Target: phosphoribosyl-ATP pyrophosphatase from Bacillota.

Target sequence: MLETLYQEALKRKKEPKEGSYTSYLYDKGLDKILKKVGEEATEVVIAAKNADKNEMANETADLLYHLAVALVETGVSLEEVETVLQARQGKQSRIHDRPEIDHY

Starting minibinder sequence: SSAESIQRVIDSGVLTGEDRAEAERLLAKVRSGEMSDFEALEALDNAPDSSPLRRLLKALARAGPAFRNQ

Co-folded model of the target and the binder:
Amino acid sequence: MLETLYQEALKRKKEPKEGSYTSYLYDKGLDKILKKVGEEATEVVIAAKNADKNEMANETADLLYHLAVALVETGVSLEEVETVLQARQGKQSRIHDRPEIDHY
Amino acid sequence: SSAESIQRVIDSGVLTGEDRAEAERLLAKVRSGEMSDFEALEALDNAPDSSPLRRLLKALARAGPAFRNQ
């Protein structure tokens, strides 16, 4: 799932497309992308405090999407993030099933 | 395109009342050539919080990869 968001963001960086919101974000630049990340993170907080489960899921998805765009724009791969997370959990991950559980 | 994405959100029925009306007005401007795709995205992005166009932007982003990527 997050891997899919990252790969879609990466493709759009390499192949800009008029009318694409992701291409619009890259055209506006890093400051705009980071502003969106902060806004969606704030919306997650608000949804949680309102106990709105549906909005919580939606705002979390919006945050993850903008984080994927930010990773691409800053030149950080999803694998680099996963490496940091795995190092904090030790050498073995119990997450590798065939399905996309978290981190392509 | 922005027009196709806006049309899809309108057709889904998630927008009602003024929200739908504003979305239809924006769609008309894009289809007539009065606004480019970039100008439409800028209008959505610059719209005030809690406005019909801001809610349209949210709905577009949530409609999935077509708005984001294709």

All structures and outcomes here came from computed predictions of the interface, not from measurements.

## Step 1: Ser2Leu

With Ser2Leu, the binder was predicted to bind the target more tightly than the starting design. Position 2, in the binder's first helix, only grazed target Gly19 as either serine or leucine, so the contacts did not explain the gain. This variant became the template, meaning the best design so far and the base for further edits.

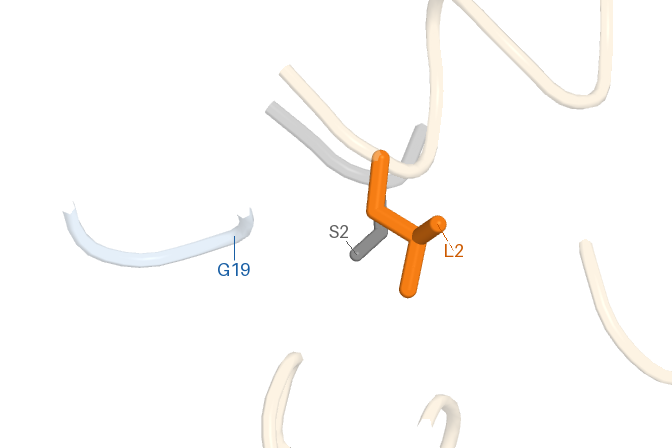
Ser2Leu beside target Gly19, with the old side chain in gray, the new one in orange and the target in blue. Each close-up shows one of several predicted models, with close polar atoms joined by dashes; only those that persist from model to model count as bonds in the text.

## Step 2: Glu42Tyr

Once the binder acquired Glu42Tyr, the modelled complex was far less stable. In helix 3 of the template, Glu42 lay against target Tyr24 and formed a salt bridge with target Lys28. The variant could not be placed reliably on the target. Tyrosine is neutral and bulkier, so lost charge pairing, crowding or both may have been responsible. Glu42 stayed.

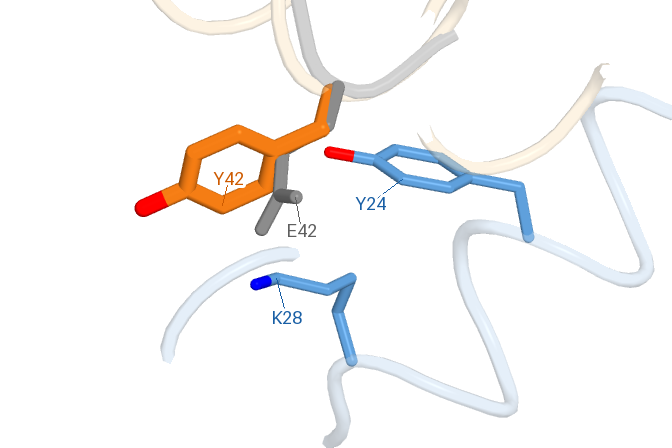
Glu42Tyr overlaid on the template's pose, with target Tyr24 and Lys28.

## Step 3: Glu42Leu + Arg68Ser

Predicted affinity after Glu42Leu + Arg68Ser stood far below the template's. Arg68, in the binder's C-terminal loop, had paired with target Glu8, rested on Tyr65 and made backbone-mediated hydrogen bonds with Ser20 and Thr22. No dependable binding pose emerged. Serine lacks arginine's reach, and leucine cannot form a salt bridge with target Lys28, but the two effects were not separated. Neither edit was kept.

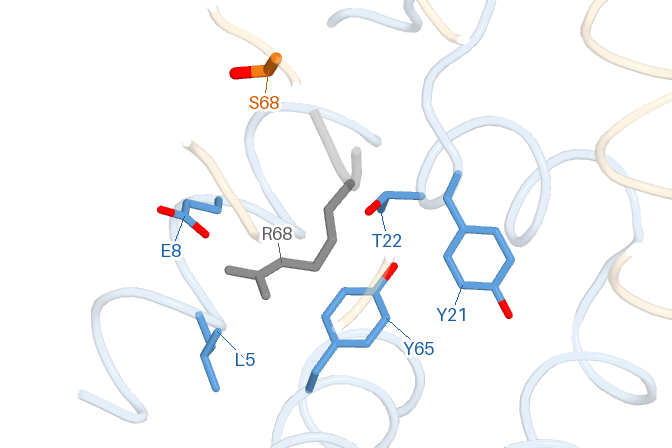
Arg68Ser overlaid on the template's pose, with target Glu8, Tyr21, Thr22 and Tyr65.

## Step 4: Phe67Ala

Assessed with Phe67Ala, the binder underperformed the template in the prediction. Its loop residue Phe67 had held target Tyr21 through side-chain packing and a hydrogen bond between backbones. The variant's placement was uncertain. Alanine has the same backbone groups, which suggested that the missing ring was the cause. The edit was dropped.

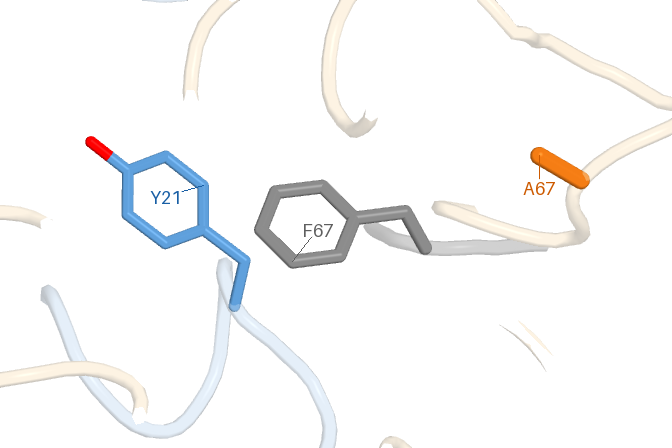
Phe67Ala overlaid on the template's pose, with target Tyr21.

## Step 5: Leu27Ala + Arg68Tyr

As a variant of the template, Leu27Ala + Arg68Tyr was predicted to be about as effective a binder. Position 27, in helix 2, had no consistent contact with the target before or after. Tyr68 gave up the salt bridge with target Glu8, but lay against Tyr21 and Tyr65 and hydrogen-bonded to Asp62 and Thr22.

Nearby, binder Phe67 lost its backbone bond with target Tyr21, while binder Gln70 gained hydrogen bonds to target Lys17 and Ser20. The gains and losses appeared to cancel, and the template was unchanged.

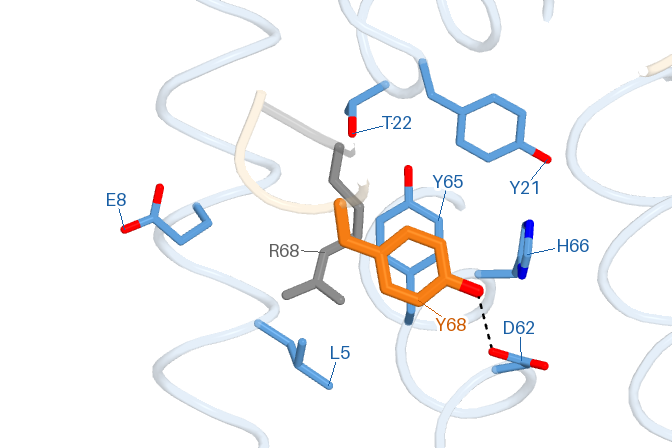
Arg68Tyr with target Glu8, Tyr21, Thr22, Asp62 and Tyr65.

## Step 6: Phe38Ala

Upon Phe38Ala, the complex was predicted to form less readily. The phenylalanine had extended from helix 3 to cover target Tyr24 and Asp27, whereas alanine made no lasting contact. A methyl group was probably too small to bury that surface, and Phe38 was retained.

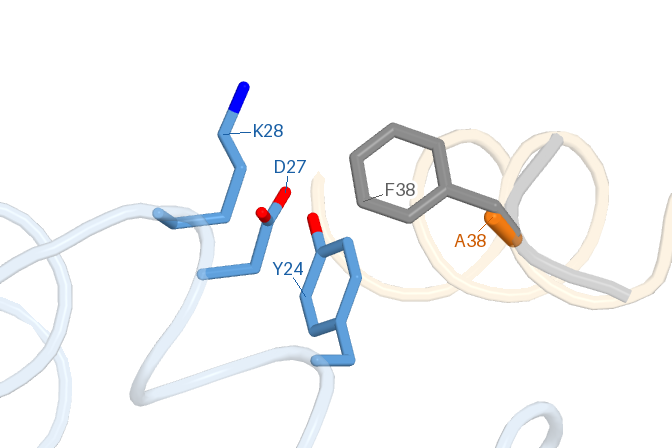
Phe38Ala with target Tyr24, Asp27 and Lys28.

## Step 7: Leu57His + Ala61Leu

With Leu57His + Ala61Leu, the binder was predicted to bind far more tightly. Both positions lay in helix 4. His57 preserved leucine's packing against target Tyr21 and added a hydrogen bond to it, which a hydrocarbon side chain cannot make. Ala61 had only brushed target Asp62, while the larger Leu61 reached target Tyr21 and Tyr65.

Tyrosine offers both a nonpolar ring and a polar hydroxyl, so either edit could have helped. They entered the template together.

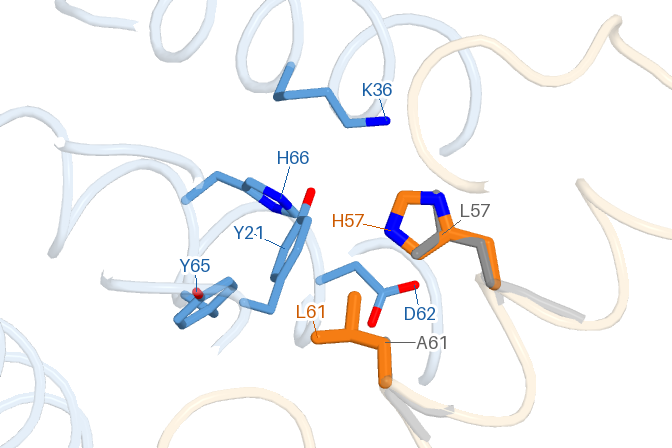
Leu57His + Ala61Leu with target Tyr21, Lys36, Asp62, Tyr65 and His66.

## Step 8: His57Lys + Asn69Met

After the binder acquired His57Lys + Asn69Met, the modelled complex was about as stable as before. Lys57 kept the packing and hydrogen bond with target Tyr21, but put a positive charge near target Lys36. In the loop, Met69 traded asparagine's hydrogen bond to target Glu8 for packing against Glu8 and Arg12, and kept a backbone bond to Arg12.

New hydrogen bonds also linked binder Asp45 to target Lys36 and binder Gln70 to target Gly19, perhaps offsetting the repulsion. Neither edit was carried forward.

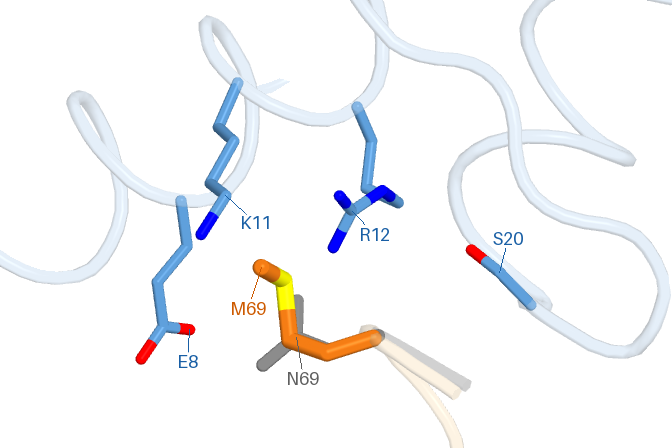
Asn69Met with target Glu8, Lys11, Arg12 and Ser20.

## Step 9: Asp37Tyr + Glu42Ile

Computed affinity after Asp37Tyr + Glu42Ile fell far below the template's. Asp37, in helix 3, had sat against target Gly19, and the variant had no trustworthy pose from which to read new contacts. Removing the binder's charge partner for target Lys28 was a plausible cause, though a bulky ring at 37 may also have hurt. Both edits were discarded.

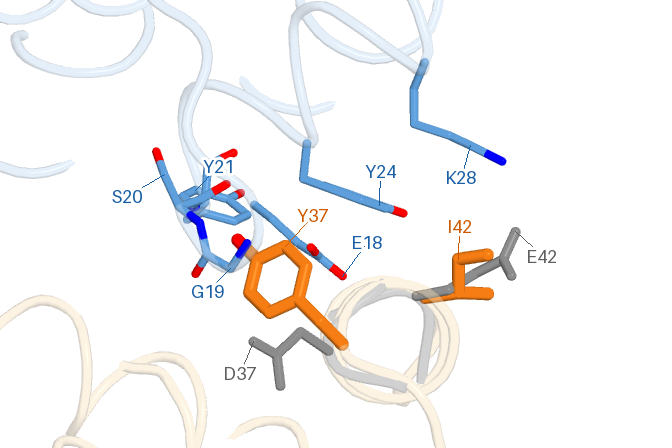
Asp37Tyr + Glu42Ile overlaid on the template's pose, with target Glu18, Gly19, Tyr24 and Lys28.

## Step 10: Asn69Ala

Assessed with Asn69Ala, the binder was predicted to underperform the template by a wide margin. Asn69 had hydrogen-bonded to target Glu8 and Arg12, while alanine merely skimmed target Arg12, Lys17 and Ser20. Since methionine had been tolerated in step 8, the position seemed to need enough side chain to reach Glu8, whether by hydrogen bonding or by packing. Asn69 stayed.

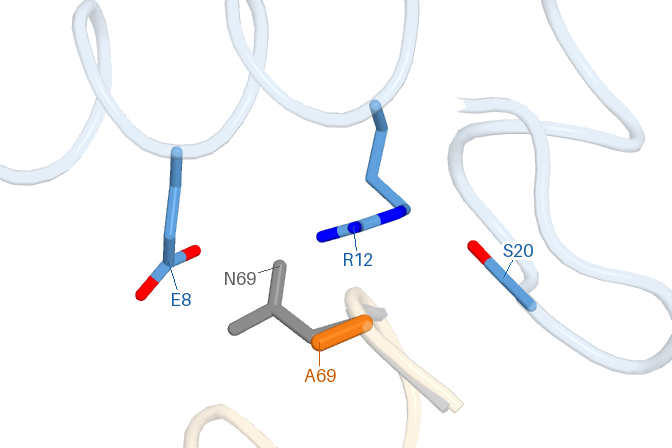
Asn69Ala with target Glu8, Arg12 and Ser20.

## Step 11: Leu41Glu + Lys58Arg

As a variant of the template, Leu41Glu + Lys58Arg was a far weaker predicted binder. Leu41, in helix 3, had nestled against target Gly19, Tyr21 and Tyr24. Lys58, in helix 4, had formed salt bridges with target Glu40, Glu59 and Asp62.

The new binding geometry was uncertain. Burying a carboxylate against aromatic rings is usually costly, and arginine keeps lysine's charge but changes its shape, so either could have contributed. The pair was dropped.

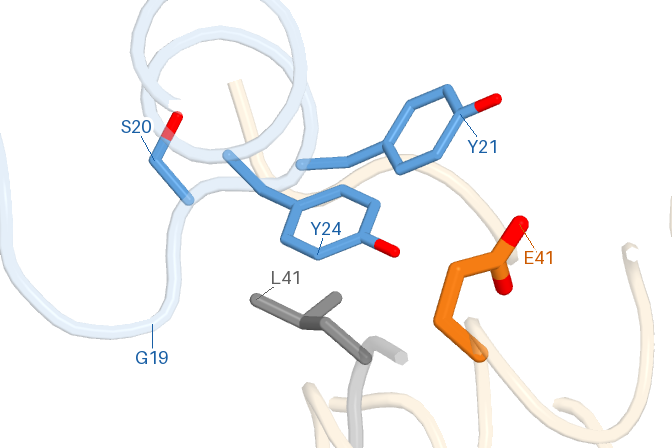
Leu41Glu with target Gly19, Ser20, Tyr21 and Tyr24.

## Step 12: Phe67Ile

Upon Phe67Ile, the complex was expected to form far less readily. Ile67 kept the backbone hydrogen bond with target Tyr21 but no longer packed against it. Binder His57 also lost its hydrogen bond to that tyrosine, and binder Arg68 lost its backbone pairing with target Thr22. Hydrophobicity alone seemed insufficient, and the flat ring may have helped align the neighbouring contacts. Phe67 remained.

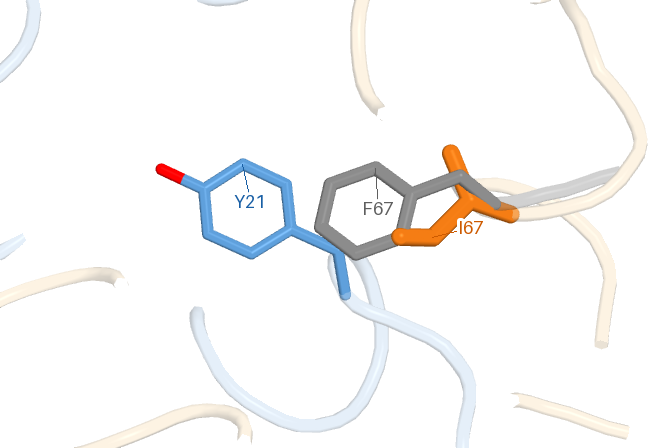
Phe67Ile with target Tyr21.

## Step 13: Asp45Leu + Arg68Ile

With Asp45Leu + Arg68Ile, the binder was predicted to bind far more loosely. Asp45, in helix 3, had hydrogen-bonded to target Tyr24 and paired with Lys32 and Lys36, while binder Arg68 had paired with target Glu8. Nonpolar replacements could supply none of these bonds, and no convincing pose was found. Step 5 had tolerated losing Arg68's charge, which cast suspicion on Asp45Leu without clearing Arg68Ile. Neither was adopted.

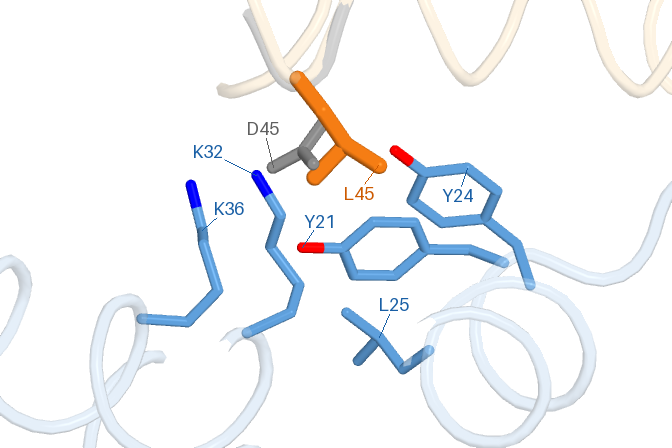
Asp45Leu overlaid on the template's pose, with target Tyr24, Lys32 and Lys36.

## Step 14: Glu42Leu + Phe67Leu

When the binder acquired Glu42Leu + Phe67Leu, the computed complex was far less stable. Its arrangement was too uncertain to assign contacts. The edits removed the acid facing target Lys28 and the ring facing target Tyr21. The loss agreed with earlier results at both positions but could not be divided between them, and the template stood.

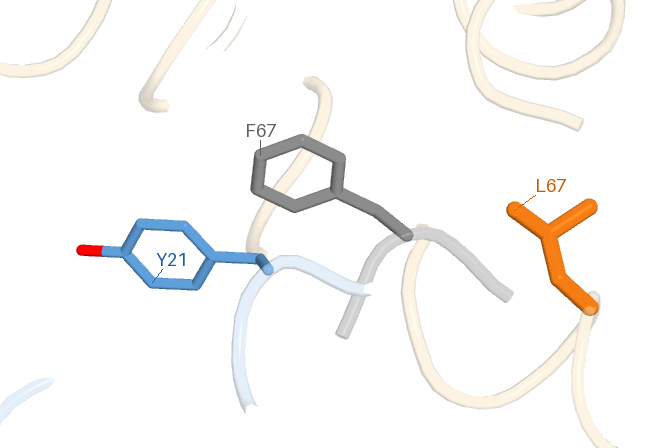
Phe67Leu overlaid on the template's pose, with target Tyr21.

## Step 15: His57Trp + Gln70Asn

Predicted affinity after His57Trp + Gln70Asn stood above the template's. Trp57 retained the packing and hydrogen bond with target Tyr21 and extended to target Lys36 and His66. Like histidine, tryptophan carries a ring NH, but on a broader surface.

At the binder's C-terminus, Gln70 had paired backbones with target Ser20. Asn70 instead hydrogen-bonded to the backbone of target Glu18 and lay against Gly19 and Ser20. Binder Asp45 also gained a backbone hydrogen bond to target Lys36. Either edit may have supplied the benefit, and both joined the template.

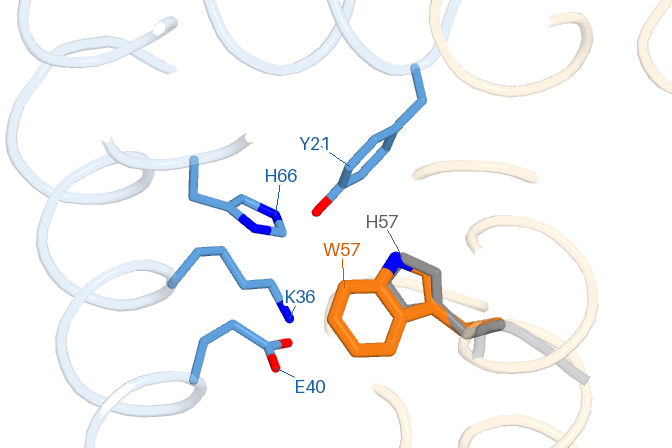
His57Trp with target Tyr21, Lys36, Glu40 and His66.

## Step 16: Leu41Met + Glu42Met

Assessed with Leu41Met + Glu42Met, the binder fell far short of the template in the prediction. It settled into no reliable pose. Met41 was still hydrophobic but may have fitted target Tyr21 and Tyr24 less well than leucine, while Met42 had no charge to offer target Lys28. The result matched every other variant lacking Glu42, and neither edit was kept.

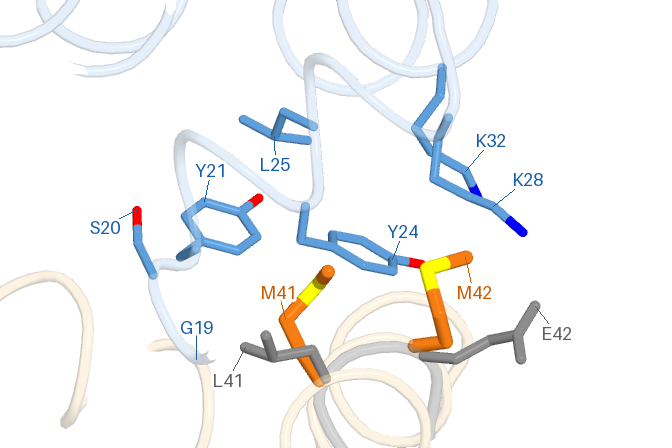
Leu41Met + Glu42Met overlaid on the template's pose, with target Gly19, Tyr21, Tyr24 and Lys28.

## Step 17: Arg62Lys + Asn70Lys

As a variant of the template, Arg62Lys + Asn70Lys was predicted to be a far weaker binder. Arg62, in helix 4, had formed salt bridges with target Glu55, Glu59 and Asp62 and leaned on Asn58. Lys62 held no persistent contact despite its equal charge, perhaps because it lacked arginine's reach and broad guanidinium group.

Lys70 lost the bond to target Glu18 and only grazed Lys17 and Ser20. Binder Trp57 and Leu61 also lost their packing against target His66 and Tyr65, respectively. The edits were not tested apart, and both were dropped.

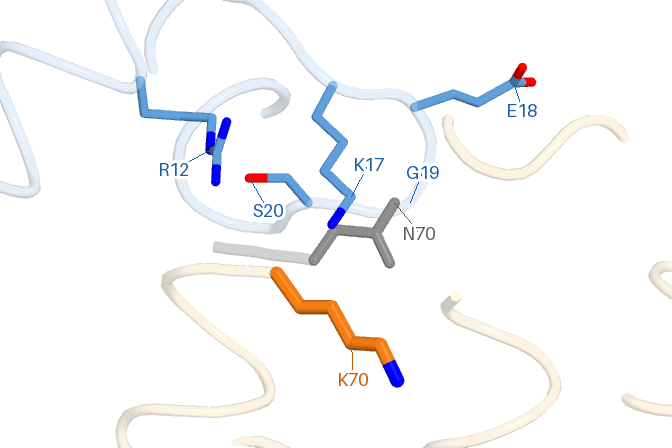
Asn70Lys with target Lys17, Glu18, Gly19 and Ser20.

## The resulting design and the target's preferences

The best design was the template from step 15, carrying Ser2Leu + Leu57Trp + Ala61Leu + Gln70Asn. It was predicted to bind far better than the start, with a confidently modelled interface.

Final sequence: SLAESIQRVIDSGVLTGEDRAEAERLLAKVRSGEMSDFEALEALDNAPDSSPLRRLWKALLRAGPAFRNN

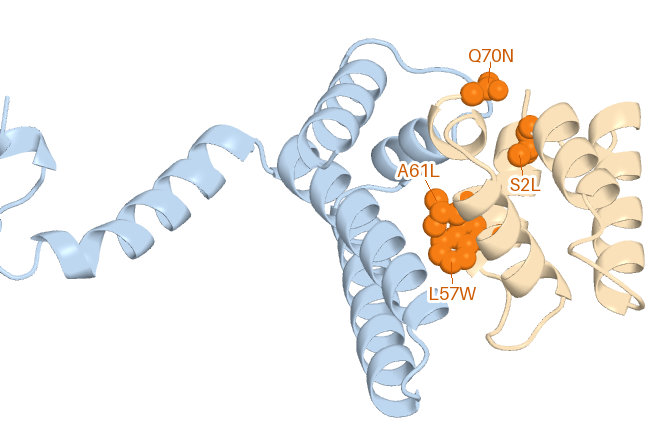
The final complex, with the target in pale blue, the binder in pale orange and side chains that differ from the start as orange spheres.

The predictions favored a binder that surrounded target Tyr21 and Tyr24 with large side chains: phenylalanine at 38 and 67, leucine at 41 and 61, and a residue at 57 able both to pack and to hydrogen-bond, with tryptophan in the best design. Around this core they favored complementary charges. Binder Glu42 and Asp45 faced target Lys28, Lys32 and Lys36, while binder Lys58 and Arg62 faced target Glu40, Glu55, Glu59 and Asp62.

In the binder's loop, the predictions accepted arginine or tyrosine at 68 and asparagine or methionine at 69, and the best design had asparagine at 70. Leucine at 2 helped for no visible reason. The evidence at 41, 45, 57, 58, 61, 62, 68 and 70, and for Met69, rested only on contacts and paired edits.

The clearest things to avoid were replacing binder Glu42, removing the rings at 38 or 67, and shrinking 69 to alanine. Preserving only hydrophobicity or charge was no guarantee of preserving predicted binding.